Student: The target is a WD40 repeat domain-containing protein from the FCB group of bacteria. Its sequence: MLDLGVDTLRAVPGSNRFRIRDLATGNRHVWAATNKGLFRCASDDITWEPVKDHPAAEQSILAVDATGDTTWALTTTPPRLLVSSHPDSSWTVIDLPEAAGSTRARISAAGARAWVGTDFGIVRVNTRSGKSTTLNSIDGLLDDAVQAIRLDGDIVWVGTRAGASIYRWVDDFRDPGD
The binder is a 75-residue minibinder, our first incumbent. Its starting sequence: LKRKINFPFPKVDPSEKVTVIFERTKDGKWIPILKYGRVSKTGPPLRNREELEEFRKKAEEEMKKQGIEVEVIER

This is the structural model for those sequences.
Amino acid sequence: MLDLGVDTLRAVPGSNRFRIRDLATGNRHVWAATNKGLFRCASDDITWEPVKDHPAAEQSILAVDATGDTTWALTTTPPRLLVSSHPDSSWTVIDLPEAAGSTRARISAAGARAWVGTDFGIVRVNTRSGKSTTLNSIDGLLDDAVQAIRLDGDIVWVGTRAGASIYRWVDDFRDPGD
Amino acid sequence: LKRKINFPFPKVDPSEKVTVIFERTKDGKWIPILKYGRVSKTGPPLRNREELEEFRKKAEEEMKKQGIEVEVIER
Repeated sequence: MLDLGVDTLRAVPGSNRFRIRDLATGNRHVWAATNKGLFRCASDDITWEPVKDHPAAEQSILAVDATGDTTWALTTTPPRLLVSSHPDSSWTVIDLPEAAGSTRARISAAGARAWVGTDFGIVRVNTRSGKSTTLNSIDGLLDDAVQAIRLDGDIVWVGTRAGASIYRWVDDFRDPGD
Repeated sequence: LKRKINFPFPKVDPSEKVTVIFERTKDGKWIPILKYGRVSKTGPPLRNREELEEFRKKAEEEMKKQGIEVEVIER
């Protein structure tokens, strides 16, 4: 049994084996985006386990998001968005060439919609159909390099060094699974 | 030995080409992959030929309901 102690910082054992770029908390796991793949750690057991269910999850992972039982992760080379609500049995992989060459990313996602902030703007992805669009400074974003992105109901908040933008999204691109 | 294979088939735009790929693993199983457009959805490992054929038939049936013929590849 792990004893964390109150008011004390404790290192997670073995976590210094890789560079952690992003963390996300789901229902049962904390997920880590690392230079050596996607890792997960059960909330009551701080043992990091690699996601081995799909080869893409073993590539360098730039960003991760988790809501409930669903996890999203972005690989770097080539850029692919990984999605699963059943990581032991089912992964969806979406090629995302719009993110190629980005050195950082952030994901905010829910359901079948993922918003990916990159060095080159926002990539908006329908994870059922794989359809995507890009929004950048030509579309009104204050700077192409997205530093923060957060989904808030039907509004997405985007932070750049030049300020913040909001976007009220609707189903303005379609697939048959929406 | 018979079990239910859980794979929620997506709704796919009828204009998309759908391919089911069965990739053989080193331990003698198959990994089913449903591809359409830029999406690849991977299912659980299939243990034997019987499970592969059940998956194939289910995939063809589900896509036919949507007006889509499926291409099948074993590799």
Where on the target does it sit?

Tutor: WD40 repeats typically fold into a ring of β-sheet blades. The binder lies along one exposed target strand, W91 to I94. On one side are the loop and helix around D53 to E58; on the other is the turn from T127 to K131. Two binder strand residues, S40 and T42, pair backbone to backbone with the target's V93 and W91. Keep in mind that the structures are models and the binding effects are predictions scored from them; nothing here was measured.

Student: The first mutant is R38E with T42K. R38, in a loop, rests against the target's I94, D95 and G130, hydrogen-bonds with D95, G130 and S132, and forms a salt bridge with E98. T42 has its backbone pairing with W91. Is this mutant a stronger or weaker binder than the incumbent?

Tutor: Weaker, by a large predicted margin, so the incumbent stays. The model finds no placement it can trust, so there are no new contacts to read. R38E probably hurts, since it puts a negative charge where R38 met the negative E98, but T42K changed too.

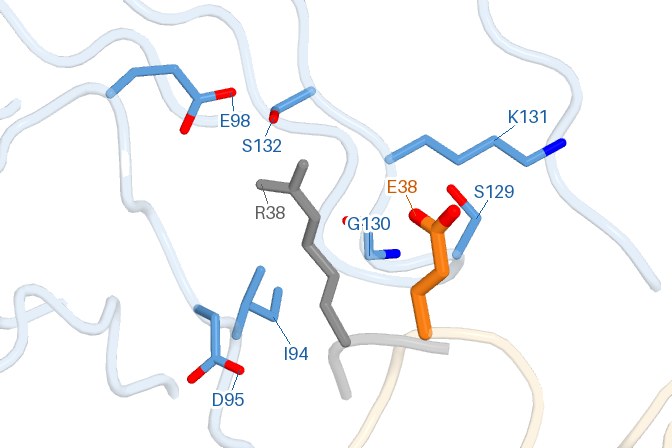
Close-up of R38E, with the old side chain in gray, the new one in orange and target residues including D95, E98 and G130 in blue. Only one of the repeated predictions is pictured each time, with dashes for its possible hydrogen bonds; a bond that most other predictions lack is treated as absent in the text.

Student: What about R38K with K41F? K41, on the strand, only grazes S90, W91 and T92. Does this mutant represent an improvement in binding to the target?

Tutor: No, a large predicted regression, and the incumbent stays. Again the modelled placement is too uncertain to interpret. Lysine keeps the positive charge but lacks arginine's broad, multi-pronged head, which may matter for a residue with so many partners. K41F could equally be to blame.

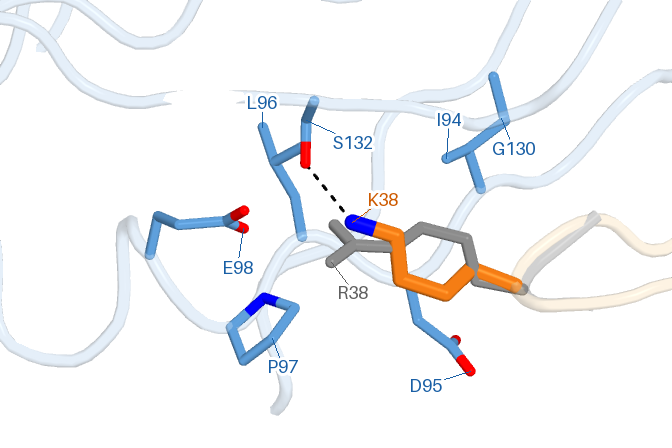
Close-up of R38K, with target residues including I94, D95, E98 and G130.

Student: Next come four mutations: V12I, D13Y, R38E and K41E. V12 merely brushes P176, while D13, in the same loop, rests on P176 and forms a salt bridge with K131. R38 and K41 are as before. Should this mutant bind the target worse than the incumbent?

Tutor: Yes, much worse, according to the predictions, and the incumbent is unchanged. No reliable pose emerges. The charges look unfavorable: D13Y gives up the partner of K131, and R38E again brings a negative charge towards E98. Which mutation costs most can't be told.

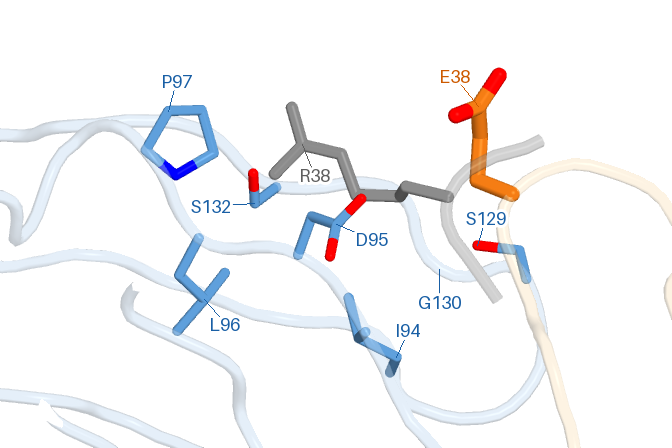
Close-up of R38E in the mutant that also carries V12I, D13Y and K41E, with target residues including D95, G130 and S132.

Student: Now a greasier set: V12I, D13A, V39L and K41L. V39, on the strand, lightly touches T92 to I94 and R128 to G130. Does this undermine what the incumbent already does well?

Tutor: Yes, it is predicted to undermine it, though less drastically than the mutants so far. The incumbent stays. The pose is again unreliable. Alanine can't form D13's salt bridge with K131, which may be part of the cost.

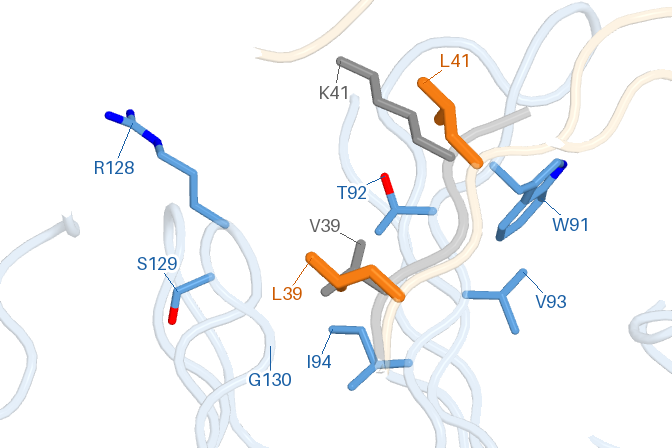
Close-up of V39L and K41L, with target residues including W91, V93, I94 and S129.

Student: And D13E, V39F, T42G and G43T together? G43, in the loop after the strand, only skims S89. Is this mutant stronger or weaker than the incumbent?

Tutor: Weaker, by prediction, so it isn't kept. Yet this model is readable. F39 sits against T92, I94, S129 and G130, T43 pairs its backbone with D53, G42 keeps the pairing with W91, and S40 now reaches H54. Against that, E13 finds no steady partner and Y36 drops its hydrogen bond to R128's backbone. Losing the salt bridge to K131 may outweigh the gains, but the four changes can't be separated.

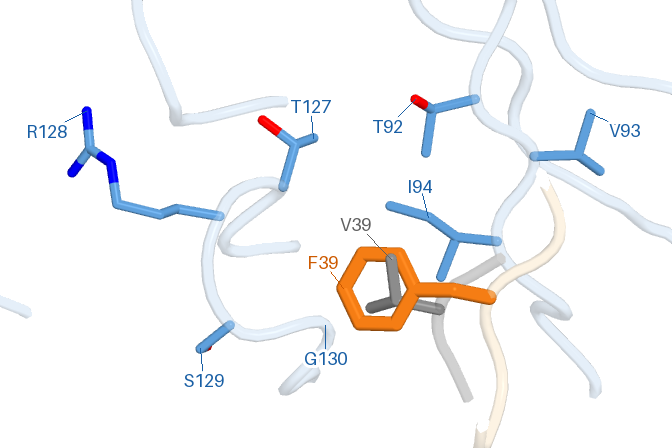
Close-up of V39F, with target residues including T92, I94, S129 and G130.

Student: Then D13Y with R38N, which changes both salt-bridging residues. Is that an improvement?

Tutor: No, a predicted regression; the incumbent stands. N38 keeps its links to D95 and G130 but loses E98 and S132. Y13 still rests on P176 and hydrogen-bonds to R174's backbone. Both replacements are uncharged, so two salt bridges disappear, a plausible reason for the loss.

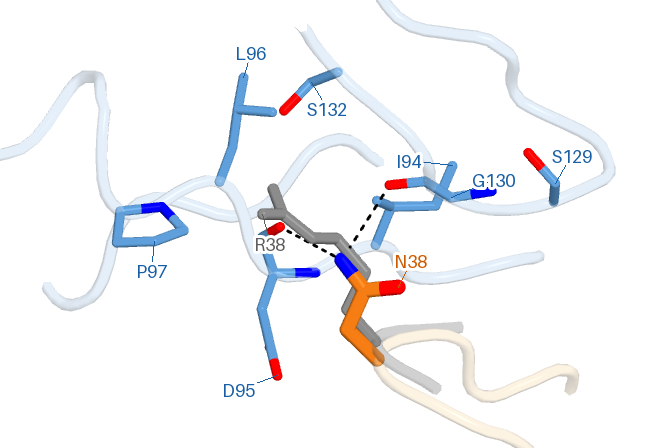
Close-up of R38N, with target residues including D95, G130 and S132.

Student: Next is P8E with V39M. P8 is in a loop with no steady contact, and V39 has only its light touches. Should this mutant bind worse than the incumbent?

Tutor: No, it is predicted to bind better, and it becomes the new incumbent, carrying E8 and M39. M39 now lies against I94, R128, S129 and G130, while I31 and P45 settle on D53. Some contacts go, including Y36's bond to R128. Methionine is longer than valine and still nonpolar, so it can plausibly cover more surface. E8 touches nothing steadily, but the two mutations weren't tested apart.

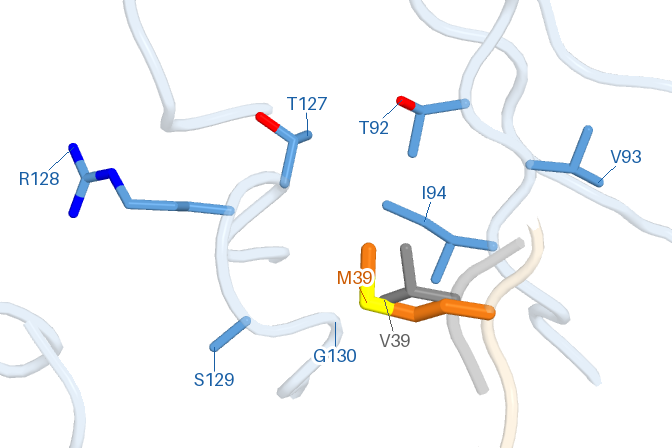
Close-up of V39M, with target residues including I94, R128, S129 and G130.

Student: On that background, K41Q alone. K41 still only grazes S90, W91 and T92. Does it undermine the incumbent?

Tutor: Yes, the predictions say so, and K41 stays. Oddly, Q41 sits more firmly on T92, and R38 gains contact with G130. The contacts don't explain the loss.

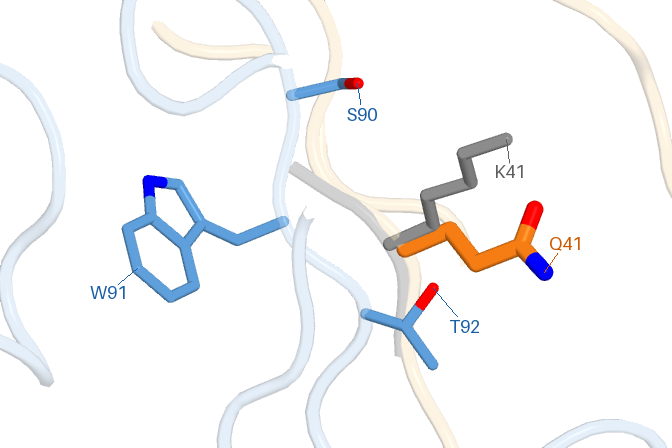
Close-up of K41Q, with the target's S90, W91 and T92.

Student: Now P45Y alone. P45 is in the loop beyond the strand, resting on D53. Stronger or weaker?

Tutor: Weaker, as modelled, so P45 is retained. Y45 does no more than brush K52, and I31 also loses D53. A big aromatic ring that finds no surface to cover probably adds little.

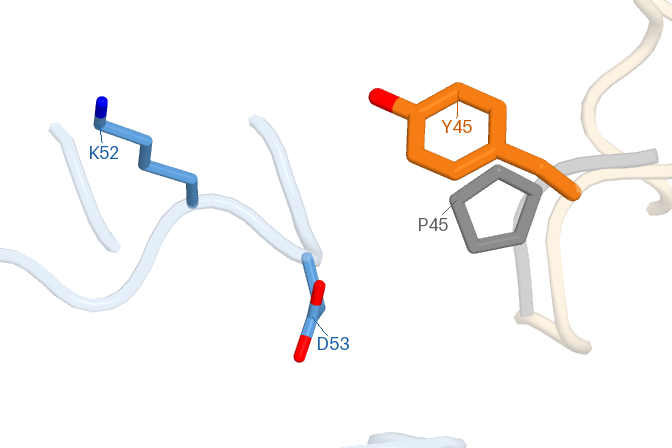
Close-up of P45Y, with the target's K52 and D53.

Student: T42W, also alone: in this incumbent T42 rests on H54 and pairs its backbone with W91. Does it represent an improvement?

Tutor: Yes, a predicted improvement, and W42 joins the incumbent. It keeps the backbone pairing and spreads over P55, A56 and V93, and N6's backbone now bonds to S89. A large aromatic side chain suits that mostly nonpolar patch, and as the only mutation, it earns the credit.

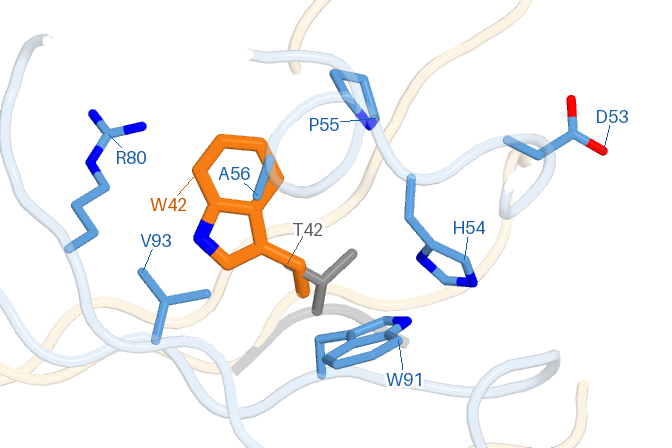
Close-up of T42W, with target residues including P55, A56, W91 and V93.

Student: Next, N6I, I31Y, M39L and S40E. N6 has its backbone bond to S89, I31 rests on P55, M39 covers I94 and R128 to G130, and S40 pairs its backbone with V93. Should this bind worse than the incumbent?

Tutor: Yes, much worse by prediction, so none of it is carried forward. Y31 actually gains, touching D53, H54 and P55. I6 and E40 keep their backbone bonds, and L39 loses only R128. R38 gives up its backbone pairing with D95 and its salt bridge with E98. Those shifts hardly account for so large a drop.

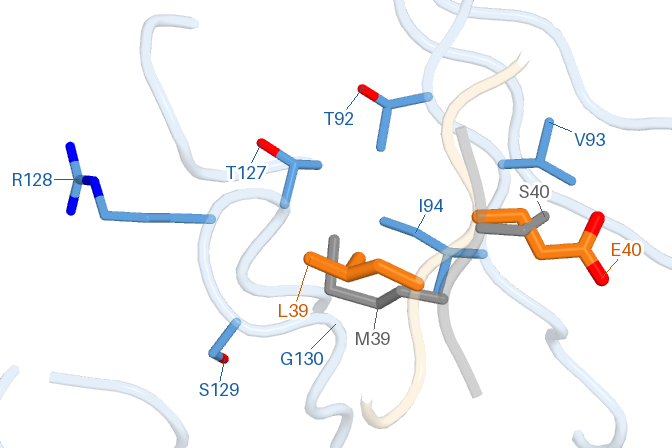
Close-up of M39L and S40E, with target residues including V93, I94, R128 and G130.

Student: What about S40W with P44H? P44, in the loop, lightly touches D88 and S89. Does the pair undermine the incumbent?

Tutor: Yes, severely, in the predictions, and the incumbent holds. No dependable pose results. Tryptophan is far bulkier than serine and may crowd the strand pairing at V93, though P44H might contribute.

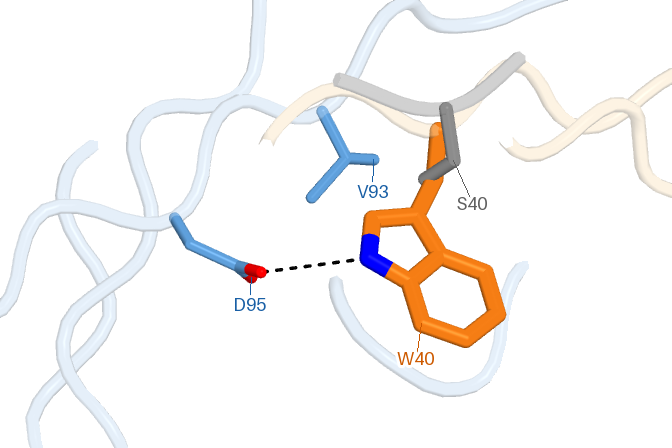
Close-up of S40W, with the target's V93 and D95.

Student: And M39R with S40E: stronger or weaker?

Tutor: Weaker, with a large predicted drop; the incumbent remains. The model can't place it confidently. An arginine at 39 would bring positive charge near the target's R128, a likely source of repulsion, but S40E may share the blame.

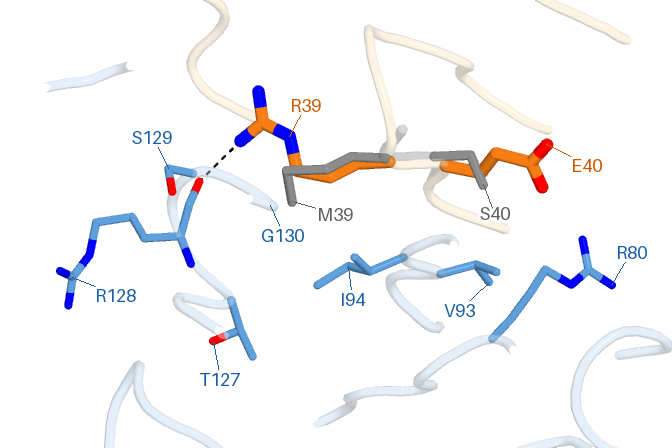
Close-up of M39R and S40E, with target residues including V93, I94, R128 and G130.

Student: Now R24K, I31T, K41Q and P45Y. R24 touches nothing steadily, I31 rests on P55, K41 grazes S90 to T92, and P45 sits on D53. Is this an improvement?

Tutor: Yes, a predicted improvement, and all four enter the incumbent. Q41 hydrogen-bonds to S90 and T92. Y45 pairs its backbone with D53, rests on P55 and hydrogen-bonds to E58. T31 stays on P55, and E8 reaches H86, while R38 loses its bonds to D95. Polar Q41 and Y45 have found polar partners, which probably helps. Each was predicted to hurt alone, before W42 was present, so context seems to matter.

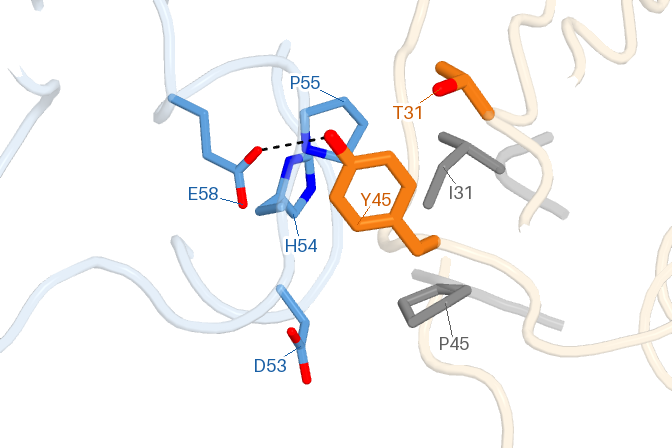
Close-up of P45Y and I31T, with the target's D53, H54, P55 and E58.

Student: Then E8K, M39W, Q41T and G43S. E8 bonds to H86 through its side chain and to S89 and S90 through its backbone; G43 brushes H54, P55, S89 and S90. Should this bind worse?

Tutor: Yes, worse, by prediction, and the incumbent stays. The modelled binder moves elsewhere: K8 forms a salt bridge with D143, W39 covers L135 and D139 to L141, T41 bonds to S165, and S43 touches nothing steadily. Tryptophan's bulk may not fit where M39 lay, but four mutations are mixed here.

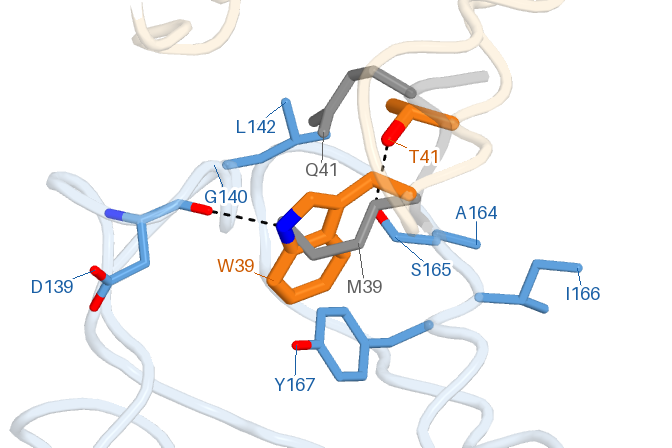
Close-up of M39W and Q41T, the old binder laid onto the new pose, with target residues including D139, G140, L142 and S165.

Student: How about E8S with S40W? Does it undermine the incumbent?

Tutor: Yes, badly, the predictions say, so neither is kept. The pose can't be trusted. Bulk at 40 is again a likely problem, and serine also removes the charged side chain that met H86.

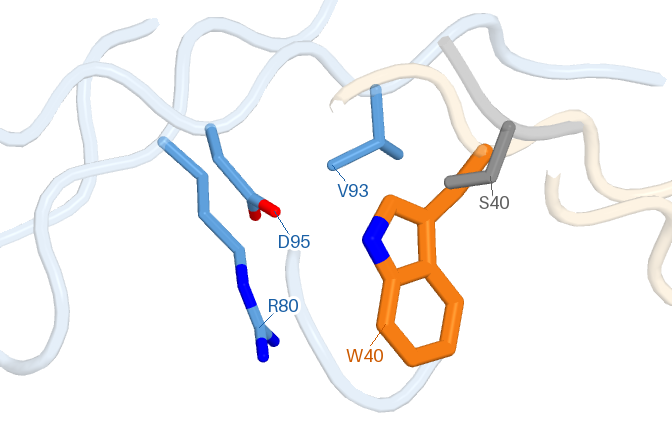
Close-up of S40W in the mutant that also carries E8S, with the target's R80, V93 and D95.

Student: And R47I alone? R47 is in a loop, away from the target. Stronger or weaker?

Tutor: Weaker, by a large predicted margin, and R47 stays. I47 touches nothing either. R38 regains D95 and E98, but N6 and F7 lose their hold on S89 and S90. Contacts alone don't explain the size of the drop.

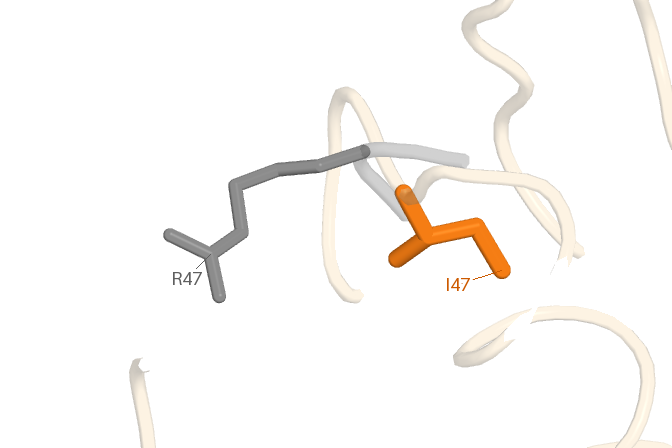
Close-up of R47I, the old binder laid onto the new pose, with no target residue near enough to be drawn.

Student: So which design ends up best overall?

Tutor: The mutant that added R24K, I31T, K41Q and P45Y to E8, M39 and W42. It is predicted to bind far better than the starting design. Its sequence: LKRKINFEFPKVDPSEKVTVIFEKTKDGKWTPILKYGRMSQWGPYLRNREELEEFRKKAEEEMKKQGIEVEVIER

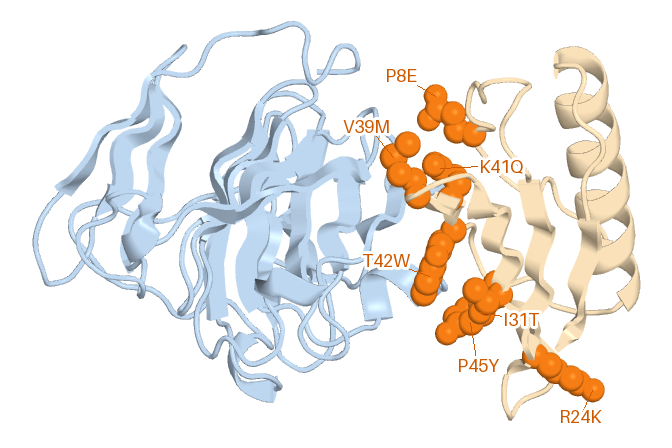
The whole final complex, with the target in pale blue, the binder in pale orange and the side chains that differ from the start as orange spheres.

Student: What does this target want from a binder, then?

Tutor: The predictions favor a strand laid along W91 to V93, with side chains matched to each neighborhood. The clearest lesson is position 42: a large aromatic, tryptophan, over P55, A56 and V93. Position 39 favors a flexible, nonpolar methionine against I94 and R128 to G130; leucine, phenylalanine, arginine and tryptophan all appeared in weaker mutants, though never alone.

Student: And the polar positions?

Tutor: With W42 in place, glutamine at 41 can bond to S90 and T92, and tyrosine at 45 can reach D53, P55 and E58. Glutamate at 8 meets H86. Keep 40 small: serine lets the backbone pair with V93, while every mutant with glutamate or tryptophan there fell far behind, always with other changes present.

Student: What should I avoid?

Tutor: Replacing R38, for one. Glutamate, lysine and asparagine there all came with predicted losses, again in combinations. D13 is similar, though it makes no steady contact in the final design, so its role is less clear. Leave R47 alone too: isoleucine there was costly by itself, for reasons the contacts don't show. And retest a failed mutation when its neighbors change, as 41 and 45 suggest.